The target is dephospho-CoA kinase, the enzyme that carries out the last step in making coenzyme A. Its binding site here spans helices, strands and loops, with many charged side chains among a few greasy ones. The binder is a nanobody, numbered sequentially along its chain rather than by an antibody scheme.

Target sequence: MIIGITGKNAAGKGELAEHLKSKGFVYFSLSDALRDEATKQGLDHSRDVLIKLGTEIRGKFGNGILAVKINEKISKLQNKDIVVDSIRNPGEIEELRKNDGFILIGVHTDSKIRFERLLNRGRTGDSKTFEEFEEHEKKENNDEGSGQQLDKCMGLVDKIINSNGTIEEANDGLDLYLDSLENQ

Starting nanobody: QVQLQESGGGLVQPGGSLRLSCSASGSFFSRYRMGWYRQALGKQRELVANIADGGYPSYIDSVKGRFTISRDNAKNMVYLQMNSLKPEDTAVYFCNAQDSSDIDDEDFQPYWGQGTQVTVSS

Modelled complex:
């Protein structure tokens, strides 16, 4: 079984991925594919370096290039359950759907709750208030930035898991969905 | 939050070996891509090696074949075995943790240890 995870910052993607790993899923991140490419080129993994490299390789090879690289790694595995994280554009989804039975999970959490999670982690970036955070995300959603492509990805998911509540509730929701697929 | 602590640095002769260790505290250690960086006096910090959650290592060319990175997710430990050490390997070595999530995510922010000195001199 190959499961993809998409969603906005602090929506709970990492926690769901850890839950799947506890069930024996092998973890891949499209961002790690970018980090591997940076290492091959002798580049560090700073944010500015990775953003620049990502822009260059997507421009040269297409928006799905990181998913192509992950598919190459997946093709070397046999009889493994796999979770793919950091899916952020439709081109990556298109490439991953070349795997038979690929399932895309969208993780949704209300923006106020996501802001409170980031605040509790000390990771709100330049946004010090919820109003600043919401304005920043709204601006990015109106531009052709990463937020814009995440909304398109959420429109392409097979199932939305709501993560407004506890981690356990979100994990239970995912487990119920996966169980329903096995009974089909 | 993740807190990182390095150990195992020291003074060694050329051709010698050292093993660096990094202990991590915090939840979800297994979701981090772990790495070693080094900073020589008067120079910028540079990547040395990194290892993803699945244990797949990558190295810069100057250490390939001499250094081995490994991780123990059960113990929240990362190691750097350094063999055939050269004077140019002299630096402060830093443990680094990066969330494997998207680089535009606020969780992308890396965590750094305090560093451990490695000195290779005759």
């Amino acid at each position: 079984m190959i499961i993809g995870i998409t969603g906005k910052n602090a929506a709970g993607k990492g926690e769901l991925a850890e839950h799947l790993k506890s069930k024996g899923f092998v973890y891949f991140s499209l961002s790690d594919a970018l980090r591997d490419e940076a290492t091959k080129q002798g580049l560090d993994h700073s944010r500015d370096v990775l953003i620049k490299l990502g822009t260059e390789i997507r421009g040269k090879f297409g928006n799905g290039i990181l998913a192509v690289k992950i598919n190459e790694k997946i093709s070397k595995l046999q009889n493994k359950d796999i979770v793919v994280d950091s899916i952020r554009n439709p081109g990556e989804i298109e490439e991953l759907r070349k795997n038979d039975g690929f399932i895309l999970i969208g993780v949704h959490t209300d923006s106020k709750i996501r802001f409170e999670r980031l605040l509790n982690r000390g990771r709100t970036g330049d946004s010090k208030t919820f109003e600043e955070f919401e304005e920043h995300e709204k601006k990015e959603n109106n531009d052709e930035g990463s937020g814009q492509q995440l909304d398109k990805c959420m429109g392409l998911v097979d199932k939305i898991i709501n993560s407004n509540g506890t981690i356990e509730e979100a994990n239970d929701g995912l487990d119920l969905y996966l169980d329903s697929l096995e009974n089909q | 939050q993740v807190q990182l602590q390095e150990s195992g640095g020291g003074l060694v002769q050329p051709g010698g070996s050292l093993r660096l260790s990094c202990s991590a505290s915090g939840s979800f250690f297994s979701r981090y891509r772990m790495g070693w960086y080094r900073q020589a006096l008067g120079k910028q910090r540079e990547l040395v090696a990194n290892i993803a959650d699945g244990g797949y290592p990558s190295y810069i060319d100057s250490v390939k074949g001499r250094f081995t990175i490994s991780r123990d997710n059960a113990k929240n430990m990362v190691y750097l075995q350094m063999n055939s050490l050269k004077p140019e390997d002299t630096a402060v070595y830093f443990c680094n943790a990066q969330d494997s999530s998207d680089i535009d995510d606020e969780d992308f922010q890396p965590y750094w240890g305090q560093g451990t000195q490695v000195t290779v001199s005759s």

All structures and binding changes here come from computational predictions, and none has been measured. Each candidate is built on the current lead, the best design so far, and compared with it.

Predicted affinity improves after Asp53Ser, in the binder's CDR2. The aspartate forms a salt bridge with target Lys21, whereas the serine rests against target Tyr27. Binder Arg31 also gains a salt bridge to target Glu15, while binder Arg33 loses two. Because the site carries acids too, a neutral residue may be easier to accommodate. This becomes the current lead.

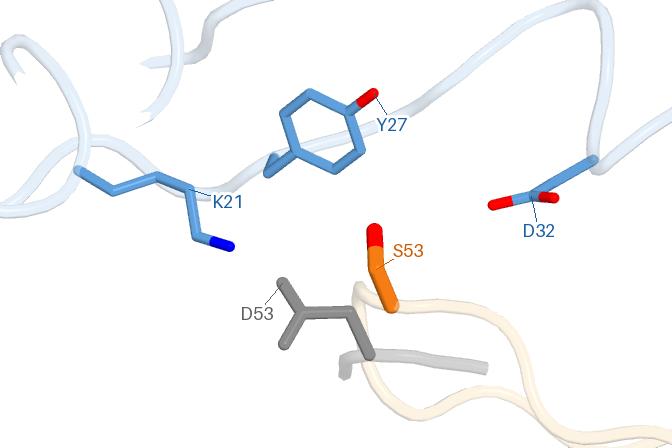
Asp53Ser near target Lys21, Tyr27 and Asp32, with the old side chain gray, the new one orange and target residues blue. Throughout, dashed lines are the polar contacts of just the one model drawn; the discussion ignores those that don't recur across predictions.

In a word, the prediction for Ser101Gly is better. This CDR3 serine only grazes the target, while glycine makes a backbone hydrogen bond to target Ser31. Its flexibility probably helps the loop settle, even though binder Arg31 loses its new salt bridge. The change stays.

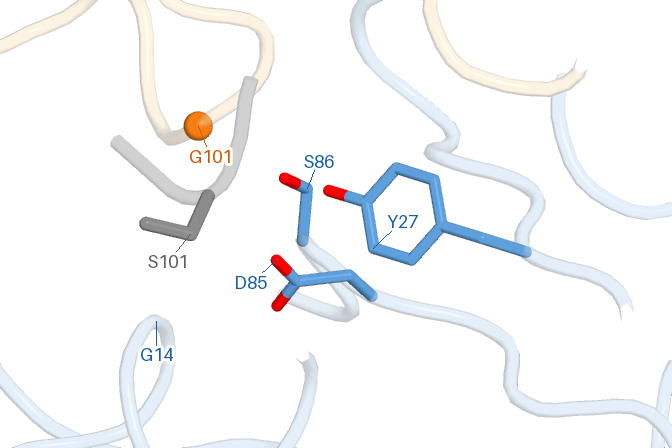
Ser101Gly with target Gly14, Tyr27, Asp85 and Ser86.

For Ser58Thr/Asp104Gly, the computed verdict is severely detrimental. In the current lead, CDR2's Ser58 touches target Asp36 and Thr39, and CDR3's Asp104 forms a salt bridge with target Arg88. The candidate has no reliable predicted placement, so there are no new contacts to explain the drop. It is set aside.

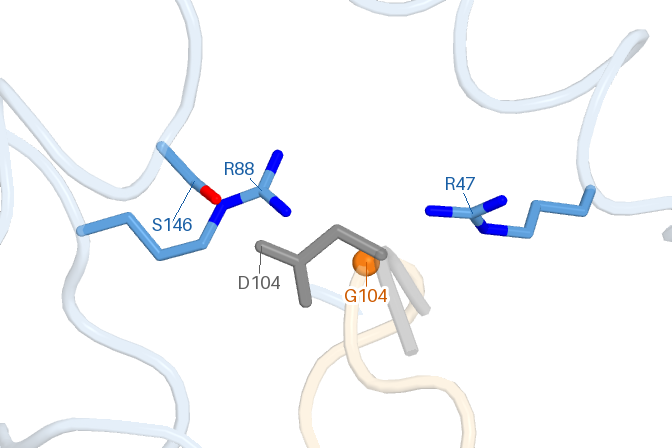
Asp104Gly with target Arg47, Arg88 and Ser146.

Next comes Arg33Ser/Ser58Thr/Ile103Val, predicted to do little to binding. In CDR1, Ser33 removes a positive charge beside target Arg35 and hydrogen bonds to target Asp32. Thr58 trades a hydrogen bond with target Asp36 for one with Thr39, and CDR3's Val103 keeps the isoleucine's contact with target Leu50. Gains and losses may cancel, and the current lead stands.

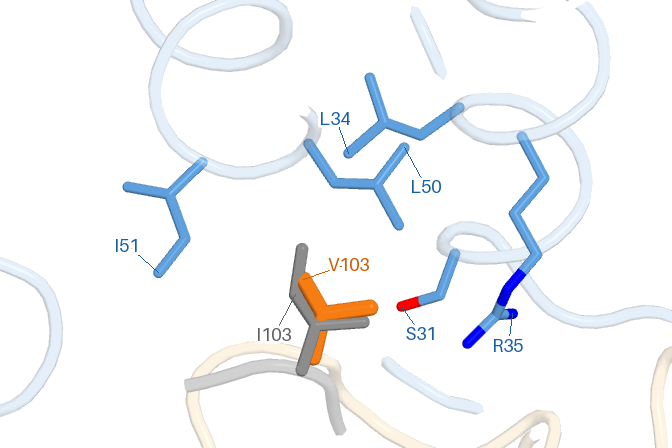
Ile103Val with target Ser31, Leu34, Arg35, Leu50 and Ile51.

Modelled binding after Pro57Leu is weaker. Neither residue at this CDR2 position touches the target consistently, and CDR3 actually gains contacts, so the interface doesn't explain the result. Proline's rigid ring may help shape the loop, and it stays.

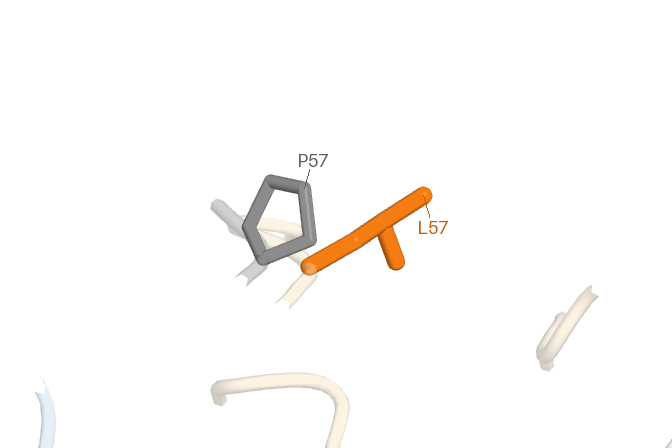
Pro57Leu, with no target residue close enough to draw.

Introducing Phe28Ser/Arg33Ser/Asp104Gly raises predicted affinity. CDR1 position 28 has no lasting target contact before or after. Ser33 again replaces a likely repulsion from target Arg35 with a hydrogen bond to Asp32. Gly104 keeps a backbone hydrogen bond to target Arg47, while neighboring Asp105 takes over the salt bridge to target Arg88. No single change can claim the gain, but Gly104 is evidently tolerable in this company. All three carry forward.

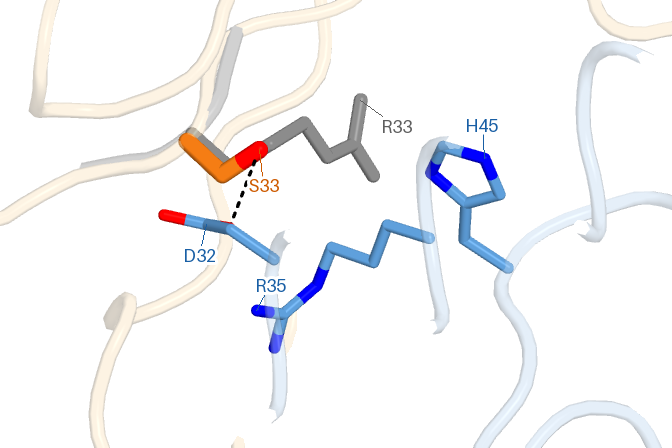
Arg33Ser with target Asp32, Arg35 and His45.

Predicted affinity falls after Arg31Ile, in CDR1. Both side chains lie against target Gly14 and Glu18, and isoleucine adds Tyr27, while binder Ser53 loses a hydrogen bond to target Lys21. A positive charge plausibly suits the acidic Glu18 better than a hydrocarbon does. Arg31 remains.

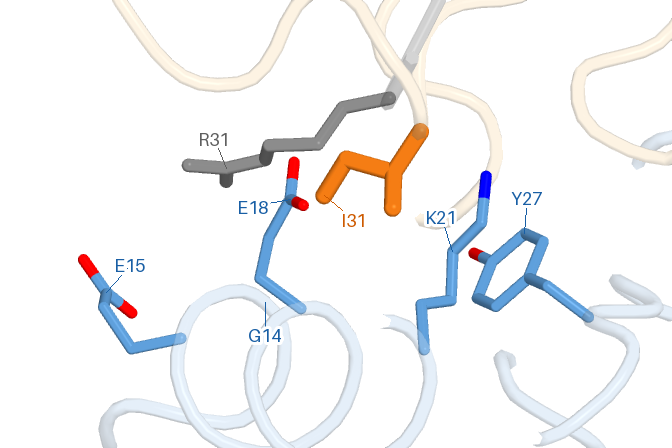
Arg31Ile with target Gly14, Glu15, Glu18, Lys21 and Tyr27.

The short version of the prediction for Ser58Leu/Ser100Val/Tyr111Trp is much worse. Each change removes a hydroxyl and a hydrogen bond: position 58's to target Thr39 and, in CDR3, position 100's to Asp32 and position 111's to Arg123. The greasier replacements still touch the target, but probably leave its polar groups poorly satisfied. The blame can't be divided, and none is kept.

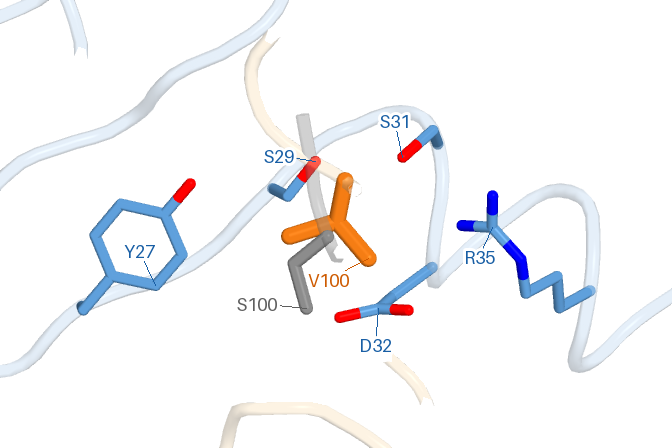
Ser100Val with target Tyr27, Ser29, Ser31, Asp32 and Arg35.

The computed verdict on Ser100Arg/Ile103Leu/Tyr111Phe is strongly detrimental. Arg100 reaches target Glu18 and Asp85 for salt bridges, but approaches the positive Lys21 and abandons the serine's bonds to Ser29 and Asp32. Leu103 still meets target Leu50, while Phe111 loses hold of Arg123. Binder Asp105 also loses its bridge to target Arg88. New salt bridges don't guarantee a gain, and the current lead holds.

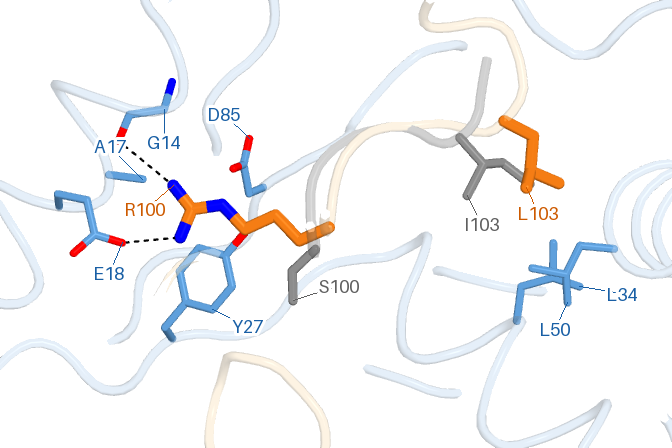
Ser100Arg/Ile103Leu with target Gly14, Ala17, Glu18, Tyr27, Leu34, Leu50 and Asp85.

On Gly54Asp/Ser58Thr, the predicted call is enhanced binding. Gly54 only brushes target Tyr27, but aspartate lies against Phe28 and forms a salt bridge with Lys73. Thr58 keeps the hydrogen bond to target Thr39 and extends its contact to Lys40. Binder Arg31 gains a bridge to target Glu18, though Ser30 and Ser33 lose hydrogen bonds. The broader CDR2 contact may explain the gain, and the pair joins the current lead.

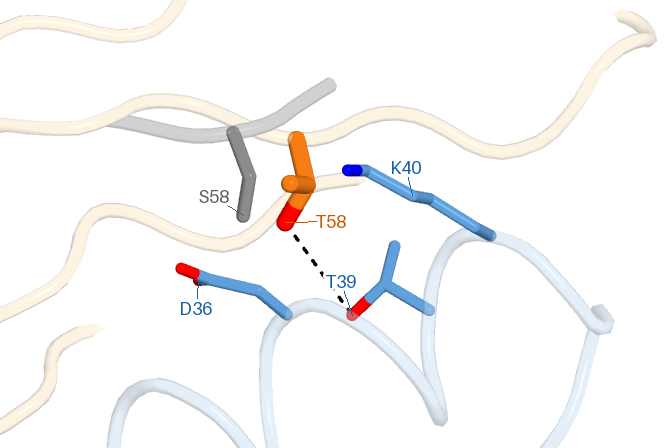
Ser58Thr with target Asp36, Thr39 and Lys40.

Binding after Arg31Tyr/Gly101Gln/Gln109Asp is expected to be weaker. Tyr31 still touches target Glu18 but cannot form a salt bridge. Gln101 gains a hydrogen bond to target Asp85 while losing the glycine's backbone bonds to Tyr27 and Ser86. CDR3 position 109 hardly reaches target Arg123 either way. The result fits the earlier preferences for Arg31 and Gly101, and the candidate is dropped.

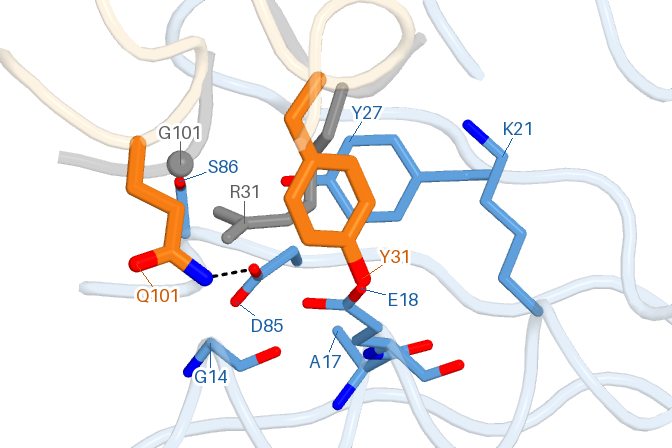
Gly101Gln/Arg31Tyr with target Gly14, Ala17, Glu18, Lys21, Tyr27, Asp85 and Ser86.

Introducing Ser53Met lowers predicted affinity. By now the serine bonds to target Asp32 through both backbone and side chain. Methionine keeps only the backbone bond and stretches toward target Lys21, while binder Arg31 loses its bridge to Glu18. The added bulk may displace that arginine, so Ser53 stays.

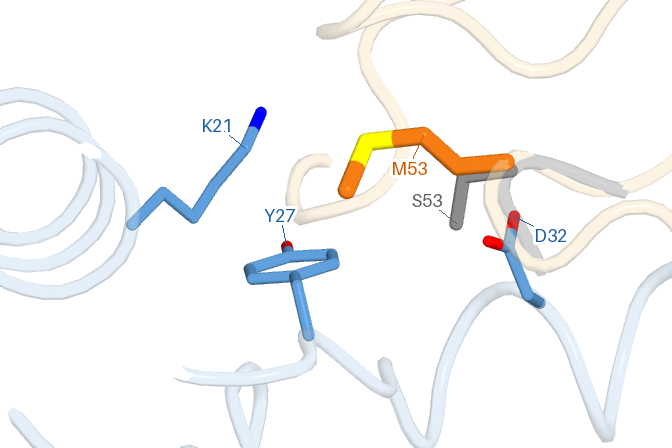
Ser53Met with target Lys21, Tyr27 and Asp32.

Predicted affinity is about the same after Tyr111Glu. The tyrosine's hydrogen bond to target Arg123 disappears, and glutamate scarcely reaches that residue despite its opposite charge. This suggests the bond matters little, and that the earlier large losses owe more to the changes accompanying those at position 111. The current lead is unchanged.

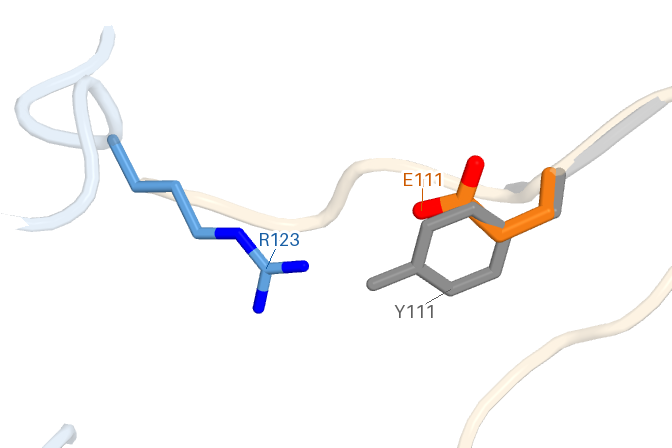
Tyr111Glu with target Arg123.

Summed up, Ser33Pro is predicted to be far worse. Both residues sit against target Arg35, but with proline, CDR3's Gln98 loses its hydrogen bonds to Arg35 and the backbone of His45. Framework Leu47 also loses contact with target Asp44. Proline restricts the backbone and lacks an amide hydrogen, which may disturb these neighbors. Serine is retained.

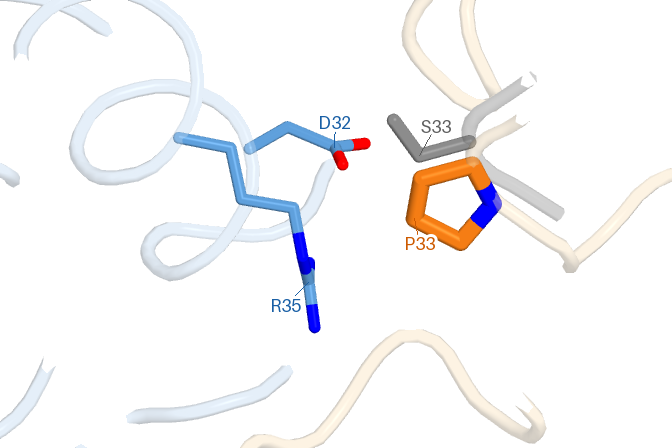
Ser33Pro with target Asp32 and Arg35.

For Ala52Glu/Ser53Asp/Tyr56Leu, the computed verdict is heavily detrimental. In the current lead, CDR2's Ala52 and Ser53 meet target Asp32, and Tyr56 lies on Asp36. The candidate yields no trustworthy complex to inspect. Two added acids beside Asp32 could well be repelled, though losing the aromatic ring may also matter. None carries forward.

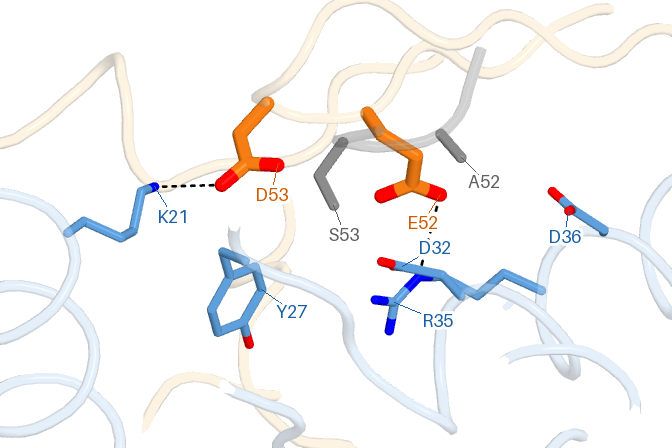
Ala52Glu/Ser53Asp with target Lys21, Tyr27, Asp32, Arg35 and Asp36.

The best design is therefore the one that gained Gly54Asp/Ser58Thr, carrying Phe28Ser/Arg33Ser/Asp53Ser/Gly54Asp/Ser58Thr/Ser101Gly/Asp104Gly in all. Its predicted binding is far better than the starting nanobody's, and its modelled interface is confident.

Final nanobody: QVQLQESGGGLVQPGGSLRLSCSASGSSFSRYSMGWYRQALGKQRELVANIASDGYPTYIDSVKGRFTISRDNAKNMVYLQMNSLKPEDTAVYFCNAQDSGDIGDEDFQPYWGQGTQVTVSS

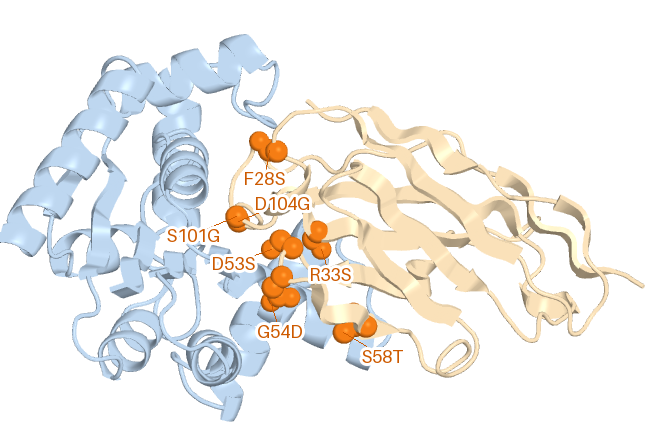
The final complex, with the target pale blue, the binder pale orange and side chains that differ from the start as orange spheres.

The predictions favor a binder that matches this target's charges locally: Arg31 facing target Glu18, Asp54 facing Lys73, and the CDR3 acids Asp102 and Asp107 facing Arg88 and Arg121. Around target Asp32 and Arg35, they favor small, neutral, polar residues, with serine at binder positions 33, 53 and 100. Gly101 offers backbone hydrogen bonds, Gln98 holds target Arg35 and His45, Thr58 supplies a hydroxyl for Thr39, and Ile103 covers the greasy Leu34 and Leu50. Several of these preferences rest on grouped changes or on contacts alone, and position 111 looks forgiving.

The predictions disfavor proline at 33, leucine in place of Pro57, losing the charge at 31 and methionine at 53. More tentatively, they argue against larger side chains at 100 and 101, and against crowding acids beside target Asp32.